Substitutions in a minibinder against a bacterial SCP2 domain

A phenylalanine, flanked by an asparagine and a leucine, marks the site examined here on an SCP2 domain-containing protein from an Anaerolineae bacterium. The surrounding surface mixes hydrophobic side chains with several arginines, and the binder is a helical protein of 63 residues. All structures and outcomes are computed by structure prediction, and real binding may differ.

Target sequence: MTIDQRRETGTRESGIGQWGNQVSKAERHPDSLPENDFSNGKEVVIMKLGSPEYLEEIQKRTNADEEYRRLAADEHDSYTLVLQAEPQKGVNEDVVVGFRVDAGQITEIWQGERPTDFTLLGPYGVWVDILRGKMGPTRAFTMRKLKVRGNFLKLLRGADSTNRWVQILQTIPTEFEGEYAQYNLPGDEGNLL

Starting binder: SSSLSKSERLLIILIIAALIRGARSGKKPSLEDLEKAYDELSEEAQDIVQDLYAAVEEEEEAA

The predicted pose of the binder on its target:
Amino acid sequence: MTIDQRRETGTRESGIGQWGNQVSKAERHPDSLPENDFSNGKEVVIMKLGSPEYLEEIQKRTNADEEYRRLAADEHDSYTLVLQAEPQKGVNEDVVVGFRVDAGQITEIWQGERPTDFTLLGPYGVWVDILRGKMGPTRAFTMRKLKVRGNFLKLLRGADSTNRWVQILQTIPTEFEGEYAQYNLPGDEGNLL
Amino acid sequence: SSSLSKSERLLIILIIAALIRGARSGKKPSLEDLEKAYDELSEEAQDIVQDLYAAVEEEEEAA
């Protein structure tokens, strides 16, 4: 059925908190400008993975991308992405995000779990590898690094749009947490592609 | 698995064969019918389709 069926169940019931670490890396202050990337003087707004600011950038950049719009023109689906906690690596809570695509546009994006057509689940570090270009997103779910709930064949059919979407996400200056914060230094952010 | 019906086993084989053929040739598989068949599989059978797909991919990389 179409994505819009889920909105009838109260799309805003997933209040706050399901992001766990939705506060930016430095919760005491909004580290809104890490001005001190002194290596080359660039000023980059780094957004915590899964934060409201990060989600806004996903929607904005995706909806501005003509190639994605072409590849996803026939897609009418909703997704839940679960970046599972790895407490032993300093990632203490799951990061859960979701979105709805209609004809090449993200029409809604949210924090938290909702009933959706697809759910992709895996450890936070797998998602980090995808965003750093170390693992292809299609390969991640076909090799079972991400668990897929939903129609696997339909997801395979959309592999080109998925690959493009991940390329878009890789342009977002991203703050990782836990041991993965080692990749927040210049040159190791999600902008490797 | 012995918990799968005979029809589910056959559907899994057909789905995997069609996916492999489509990926290699790039030609005209009717994916709509296969997607509907996939949705009708039990959760266990769907998991097996995904496991088999991964195993075939791994074999091809090793070759």
């Amino acid at each position: 059925m179409t994505i819009d069926q889920r909105r009838e169940t109260g799309t805003r019931e997933s209040g706050i908190g399901q992001w766990g670490n939705q506060v930016s890396k430095a919760e005491r202050h909004p580290d809104s400008l890490p001005e001190n990337d002194f290596s080359n003087g660039k000023e980059v707004v780094i957004m915590k993975l899964g934060s409201p600011e990060y989600l806004e950038e996903i929607q904005k950049r995706t909806n501005a991308d003509e190639e994605y719009r072409r590849l996803a023109a026939d897609e009418h689906d909703s997704y839940t992405l679960v970046l599972q906690a790895e407490p032993q690596k300093g990632v203490n809570e799951d990061v859960v995000v979701g979105f709805r695509v209609d004809a090449g546009q993200i029409t809604e994006i949210w924090q938290g779990e909702r009933p959706t057509d697809f759910t992709l689940l895996g450890p936070y570090g797998v998602w980090v590898d995808i965003l750093r270009g170390k693992m292809g997103p299609t390969r991640a779910f076909t090799m079972r690094k991400l668990k897929v709930r939903g129609n696997f064949l339909k997801l395979l059919r959309g592999a080109d749009s998925t690959n493009r979407w991940v390329q878009i996400l890789q342009t977002i200056p991203t703050e990782f947490e836990g041991e993965y914060a080692q990749y927040n230094l210049p040159g190791d952010e999600g902008n490797l592609l | 698995s012995s918990s799968l019906s005979k029809s589910e086993r056959l559907l899994i084989i057909l789905i995997i064969a069609a996916l492999i053929r489509g990926a290699r040739s790039g030609k005209k598989p009717s994916l709509e019918d296969l997607e509907k068949a996939y949705d009708e599989l039990s959760e266990e059978a769907q998991d097996i389709v995904q496991d088999l797909y991964a195993a075939v991919e791994e074999e091809e990389e090793a070759a």

Below, residues numbered up to 63 belong to the binder and those above 100 to the target. In the starting model, Ile15 of helix 1 touches Leu153. On helix 2, Glu35, Tyr38 and Asp39 gather around the stretch from Asn151 to Lys154, and Glu35 pairs with Arg157. On helix 3, Gln50 and Tyr53 contact Phe152, Asp47 and Asp51 pair with Arg144, and Glu61 pairs with Arg139. Each design is made from the parent sequence, meaning the best so far, and compared with it.

The binder with Y38W+A54L should bind the target far less avidly than the parent sequence. Tyr38 lies against Asn151, Phe152 and Leu153, whereas tryptophan trades Leu153 for Gly150. On helix 3, Ala54 rests on Met143, but leucine meets Phe141, Thr142 and Arg144. The Asp39 hydrogen bond to Asn151 and the Asp47 salt bridge to Arg144 disappear. Added bulk may unsettle the fit, although this design cannot separate the two substitutions.

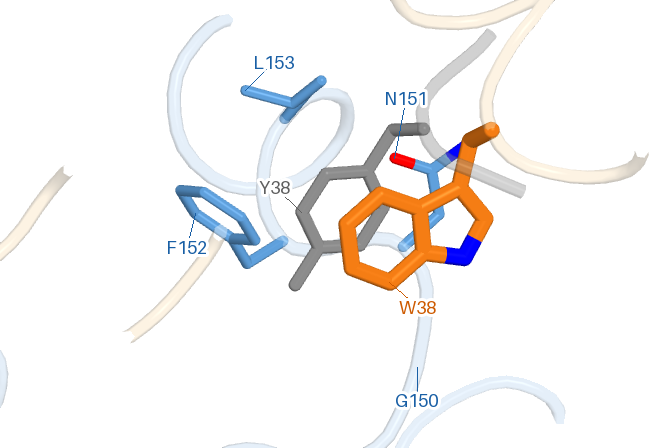
Y38W beside target Gly150, Asn151, Phe152 and Leu153, with the old side chain in gray, the new one in orange and target residues in blue. These views use one predicted model apiece and draw its polar contacts as dashes; the text counts only contacts that most of the models share.

Judged against the parent sequence, the D51E variant's predicted hold on the target is neither firmer nor looser. Glutamate keeps the salt bridge that aspartate makes from helix 3 to Arg144. The long, flexible arginine can probably accommodate either acid, and Asp51 stays.

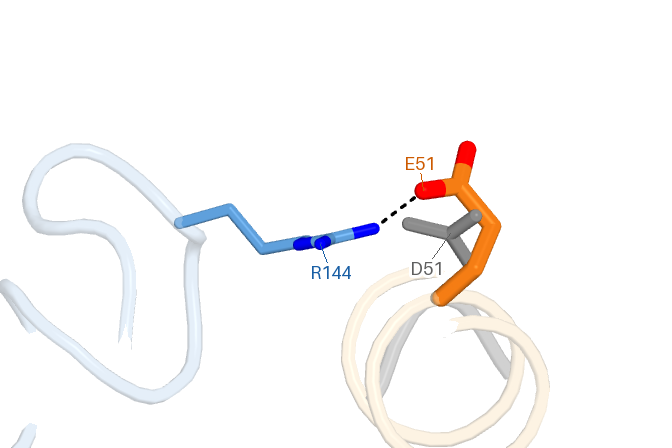
D51E and target Arg144.

With Y38E, the complex is expected to form much less readily. Glutamate still touches Asn151 and Phe152 and hydrogen bonds to the backbone of Phe152 and Leu153. However, the binder shifts, and neither residue 38 nor Ile15 now packs against Leu153. The new polar bonds apparently cannot replace an aromatic ring covering this hydrophobic patch.

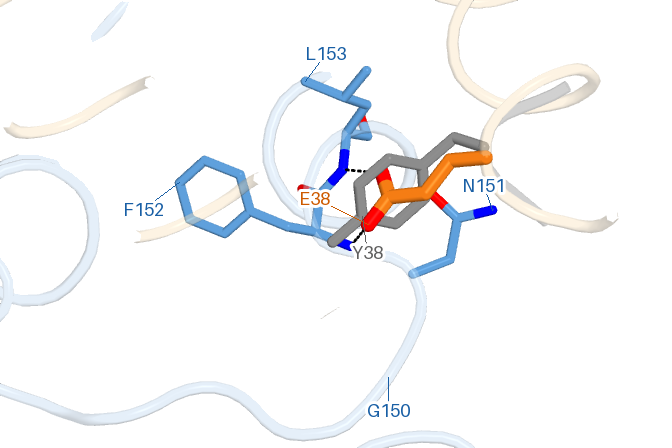
Y38E near target Asn151, Phe152 and Leu153, with the old binder superimposed on the new pose.

Q50F yields a much looser predicted binder. Gln50 on helix 3 fits against Arg144 and Phe152, but with phenylalanine the model finds no reliable placement for the binder. A rigid ring with no hydrogen-bonding groups may suit this partly polar space poorly, though there are no dependable new contacts to confirm this.

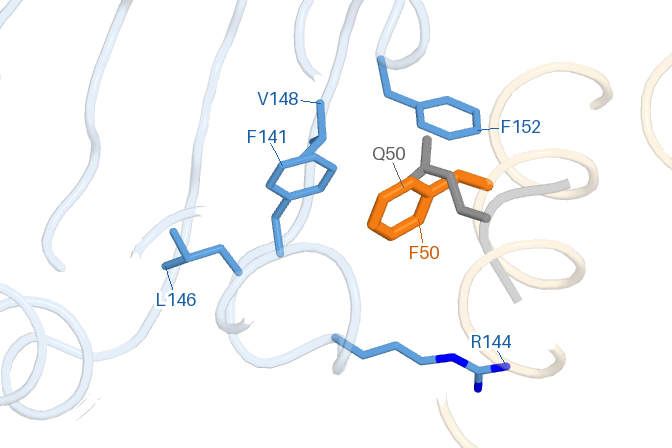
Q50F among target Phe141, Arg144, Leu146, Val148 and Phe152.

The binder with E57D should bind about as avidly as the parent sequence. Glu57 on helix 3 only grazes Met143, and the shorter aspartate is similarly marginal near Arg139, Thr142 and Met143. Neither acid appears to contribute much here, and the substitution is not kept.

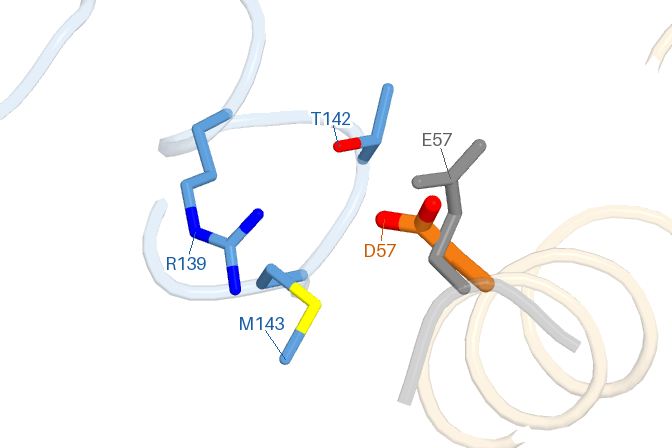
E57D near target Arg139, Thr142 and Met143.

The modelled hold of the Y38W+V49A variant is no firmer or looser than that of the parent sequence. Tryptophan covers Asn151, Phe152 and Leu153 as tyrosine does. Alanine gives up the faint contact of Val49, on helix 3, with Leu153, and Tyr53 loses Leu156. A larger ring at position 38 thus seems acceptable in this combination, but neither substitution is carried forward.

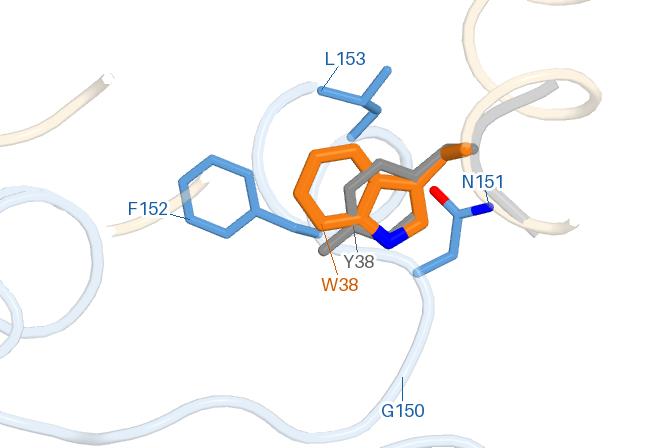
Y38W against target Gly150, Asn151, Phe152 and Leu153.

With Y53M, the complex is predicted to form less readily. Methionine on helix 3 reaches the same Thr142, Phe152 and Leu156 as tyrosine, and Ala54 even gains a backbone hydrogen bond to Thr142. The contacts alone do not explain the decline. A broad, rigid ring may fill this surface better than a flexible chain.

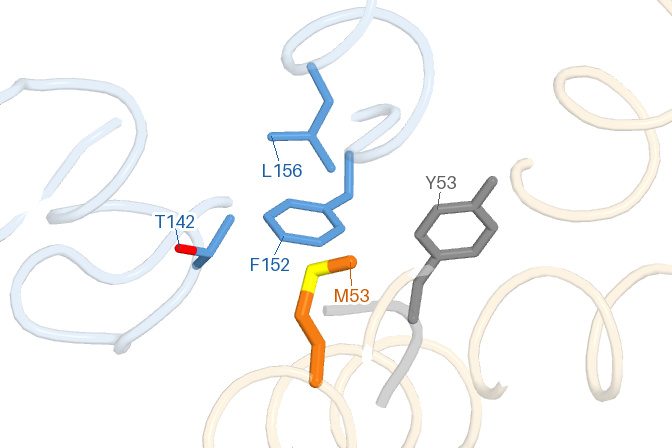
Y53M with target Thr142, Phe152 and Leu156, the old binder overlaid on the new pose.

Q50S gives a far looser binder in the prediction. Glutamine's contacts with Arg144 and Phe152 give way to a complex with no well-defined arrangement. Serine is polar but probably too short to span the gap. Together with Q50F, this suggests that the position needs both reach and a slender, polar side chain.

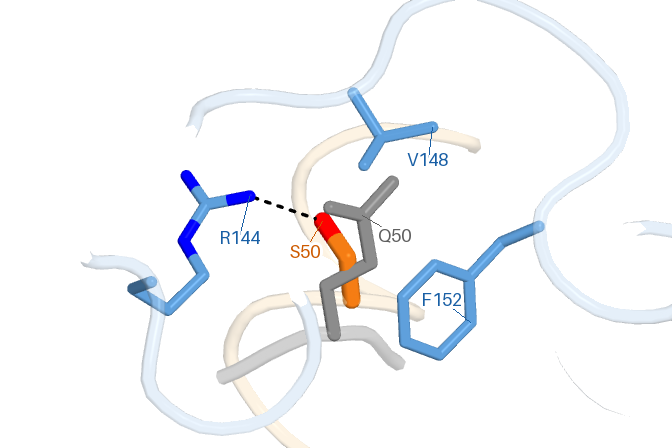
Q50S near target Arg144, Val148 and Phe152.

The binder with E58K should bind as avidly as the parent sequence. Glu58, toward the end of helix 3, brushes Met143, while lysine lies more fully against it. The indifference to charge reversal suggests a peripheral position, and glutamate is retained.

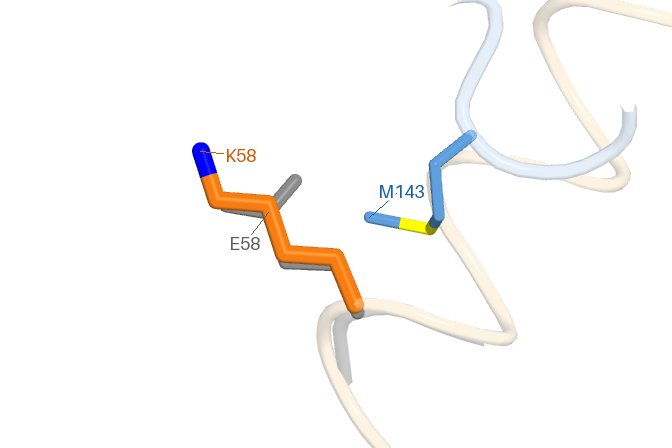
E58K beside target Met143.

Judged against the parent sequence, the expected hold of the Q50T+Y53G variant is far looser. Both original side chains contact Phe152, and without them the binder cannot be placed with confidence. Threonine lacks the reach of glutamine, while glycine removes the ring and tends to destabilize helices. Either could be responsible.

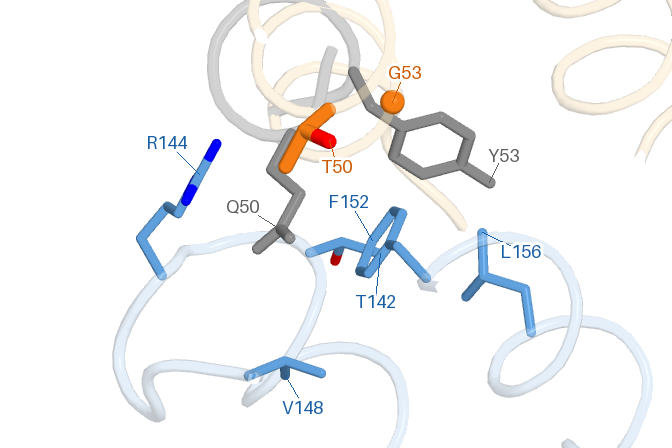
Q50T+Y53G facing target Thr142, Arg144, Val148, Phe152 and Leu156.

With L31Y, the complex is predicted to form more readily. Position 31 lies in the loop before helix 2, and neither leucine nor tyrosine makes a consistent target contact in this comparison. The new interaction is a distant hydrogen bond from Glu57 to Thr142. The gain may be indirect, since local contacts do not account for it. This design becomes the parent sequence.

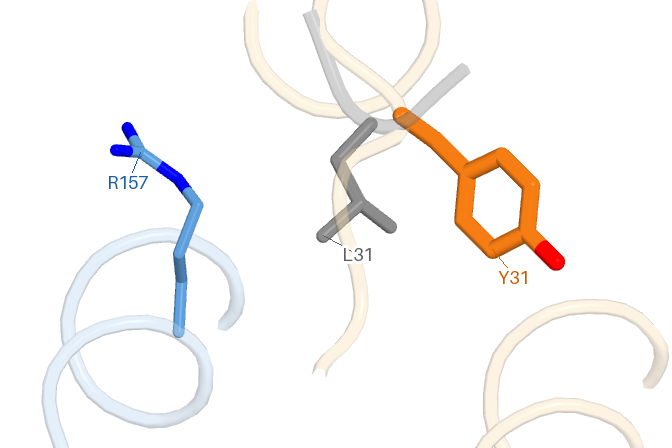
L31Y and target Arg157.

E32R+E57V, applied to this new parent, yields a tighter predicted binder. Glu32 on helix 2 has no lasting target contact, whereas arginine lies against Arg157 despite their like charges. Val57 gives up the hydrogen bond to Thr142 but stays against Met143, a suitable neighbor for a nonpolar side chain, and Leu19 loses Leu156. Arginines can stack, so either substitution might supply the gain. Both join L31Y in the parent sequence.

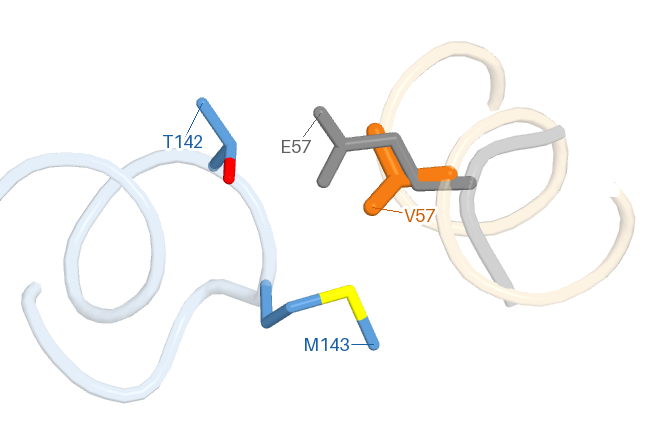
E57V beside target Thr142 and Met143.

The binder with D39E+D51E should bind about as avidly as the parent sequence. Asp39 on helix 2 hydrogen bonds to Asn151, which the longer glutamate hardly reaches. Glu51 preserves the salt bridge to Arg144, although Asp47 and Gln50 lose hydrogen bonds to that arginine. These particular bonds seem dispensable, and both aspartates stay.

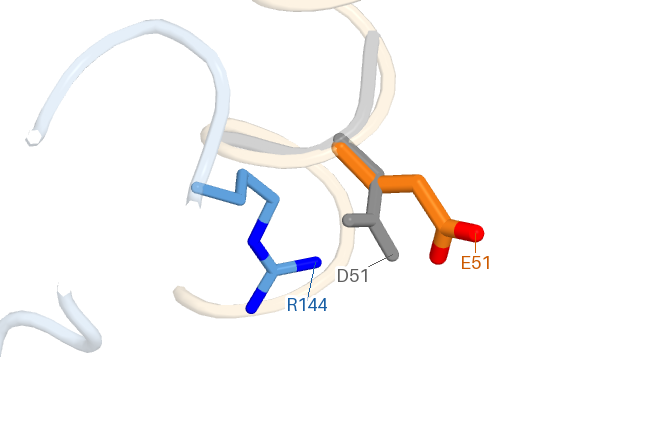
D51E and target Arg144, with the old binder superimposed on the new pose.

For Y38W alone, the computed hold on the target is neither firmer nor looser. Tryptophan keeps tyrosine's contacts with Asn151, Phe152 and Leu153 as the binder shifts. Tyr31 gains Arg157 and Leu34 gains Leu153, while Gln50 loses hydrogen bonds to Arg144 and the Val148 backbone. The gains and losses may offset each other, and Tyr38 is retained.

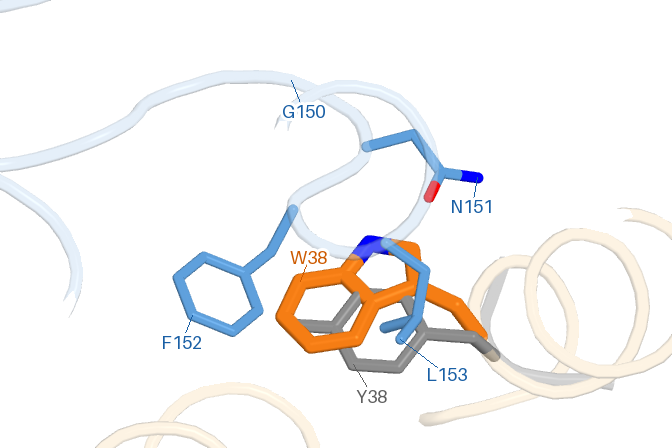
Y38W with target Gly150, Asn151, Phe152 and Leu153, the old binder overlaid on the new pose.

With A54L, the complex is expected to form less readily. In this parent, Ala54 only skims Thr142, Met143 and Arg144, whereas leucine presses against Phe141, Thr142 and Arg144. The binder moves, and both Ile15 and Tyr31 lose contact with Leu153. The larger side chain probably levers the binder out of position, improving local packing at a cost elsewhere.

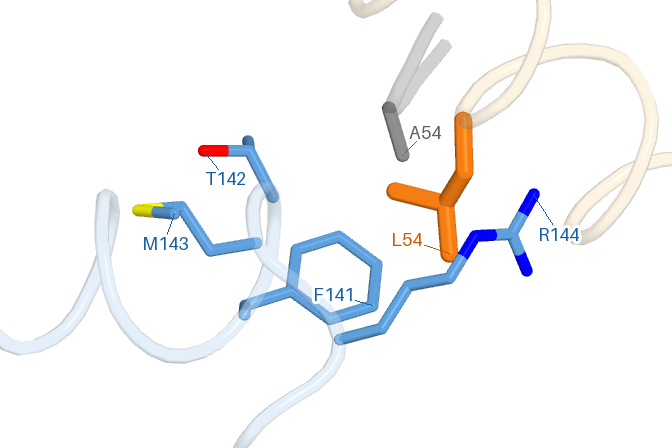
A54L against target Phe141, Thr142, Met143 and Arg144.

D39E yields a binder predicted to be equivalent to the parent sequence. Glutamate again exchanges the hydrogen bond and packing of Asp39 with Asn151 for a glancing contact. This supports a minor role for that bond, and the parent is unchanged.

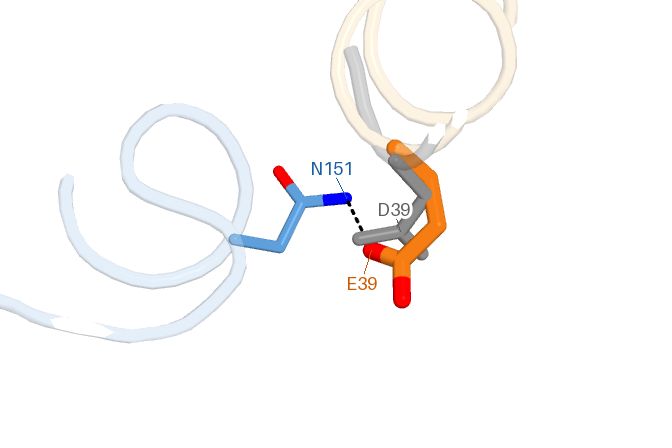
D39E beside target Asn151.

The binder with Y38W+A54L, now on the updated parent, should bind less avidly than that parent. Trp38 keeps tyrosine's contacts and adds Gly150, while Leu54 again meets Phe141, Thr142 and Arg144. Ile15 and Tyr31 lose Leu153, as they do with A54L alone. Because Y38W by itself is neutral on this parent, leucine is the likely cause.

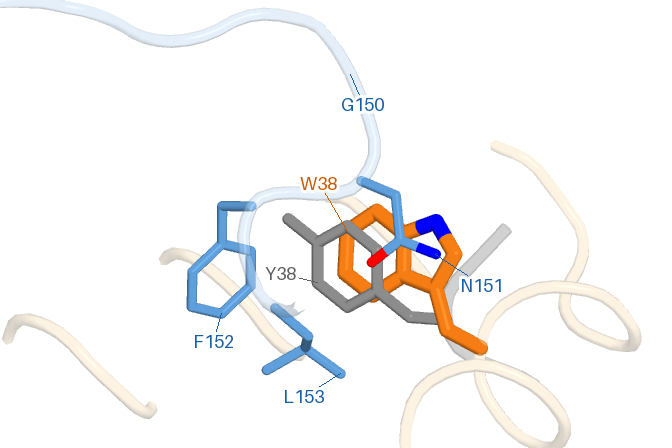
Y38W near target Gly150, Asn151, Phe152 and Leu153.

The best design overall carries L31Y+E32R+E57V. It is predicted to bind better than the starting binder and has a confidently modelled interface, in which Tyr31 lies against Leu153.

Final binder: SSSLSKSERLLIILIIAALIRGARSGKKPSYRDLEKAYDELSEEAQDIVQDLYAAVVEEEEAA

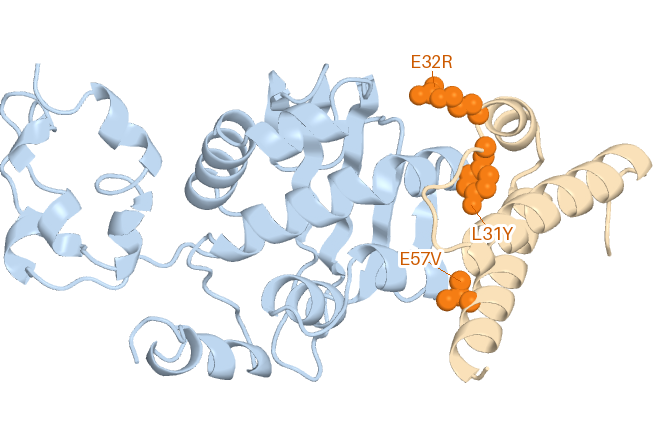
The whole final complex, with the target in pale blue, the binder in pale orange and the side chains that differ from the start as orange spheres.

The predictions favor a binder that covers target Phe152 and Leu153 with aromatic side chains. Position 38 accepts tyrosine or tryptophan, and position 53 prefers tyrosine to methionine. Position 50 favors glutamine, which in the final model contacts Phe152 and hydrogen bonds to Arg144 and the Val148 backbone. Position 54 is better left small, and Ile15 helps cover Leu153.

Around this core, the favored design pairs acids with the target's arginines: Glu35 with Arg157, Asp47 and Asp51 with Arg144, and Glu61 with Arg139. Either acid serves at positions 39 and 51, and position 58 tolerates either charge. Tyr31 is favored, as are Arg32 and Val57 taken together. The predictions argue against glutamate at 38, leucine at 54, loss of the ring at 53, and replacement of Gln50 by a short or bulky side chain.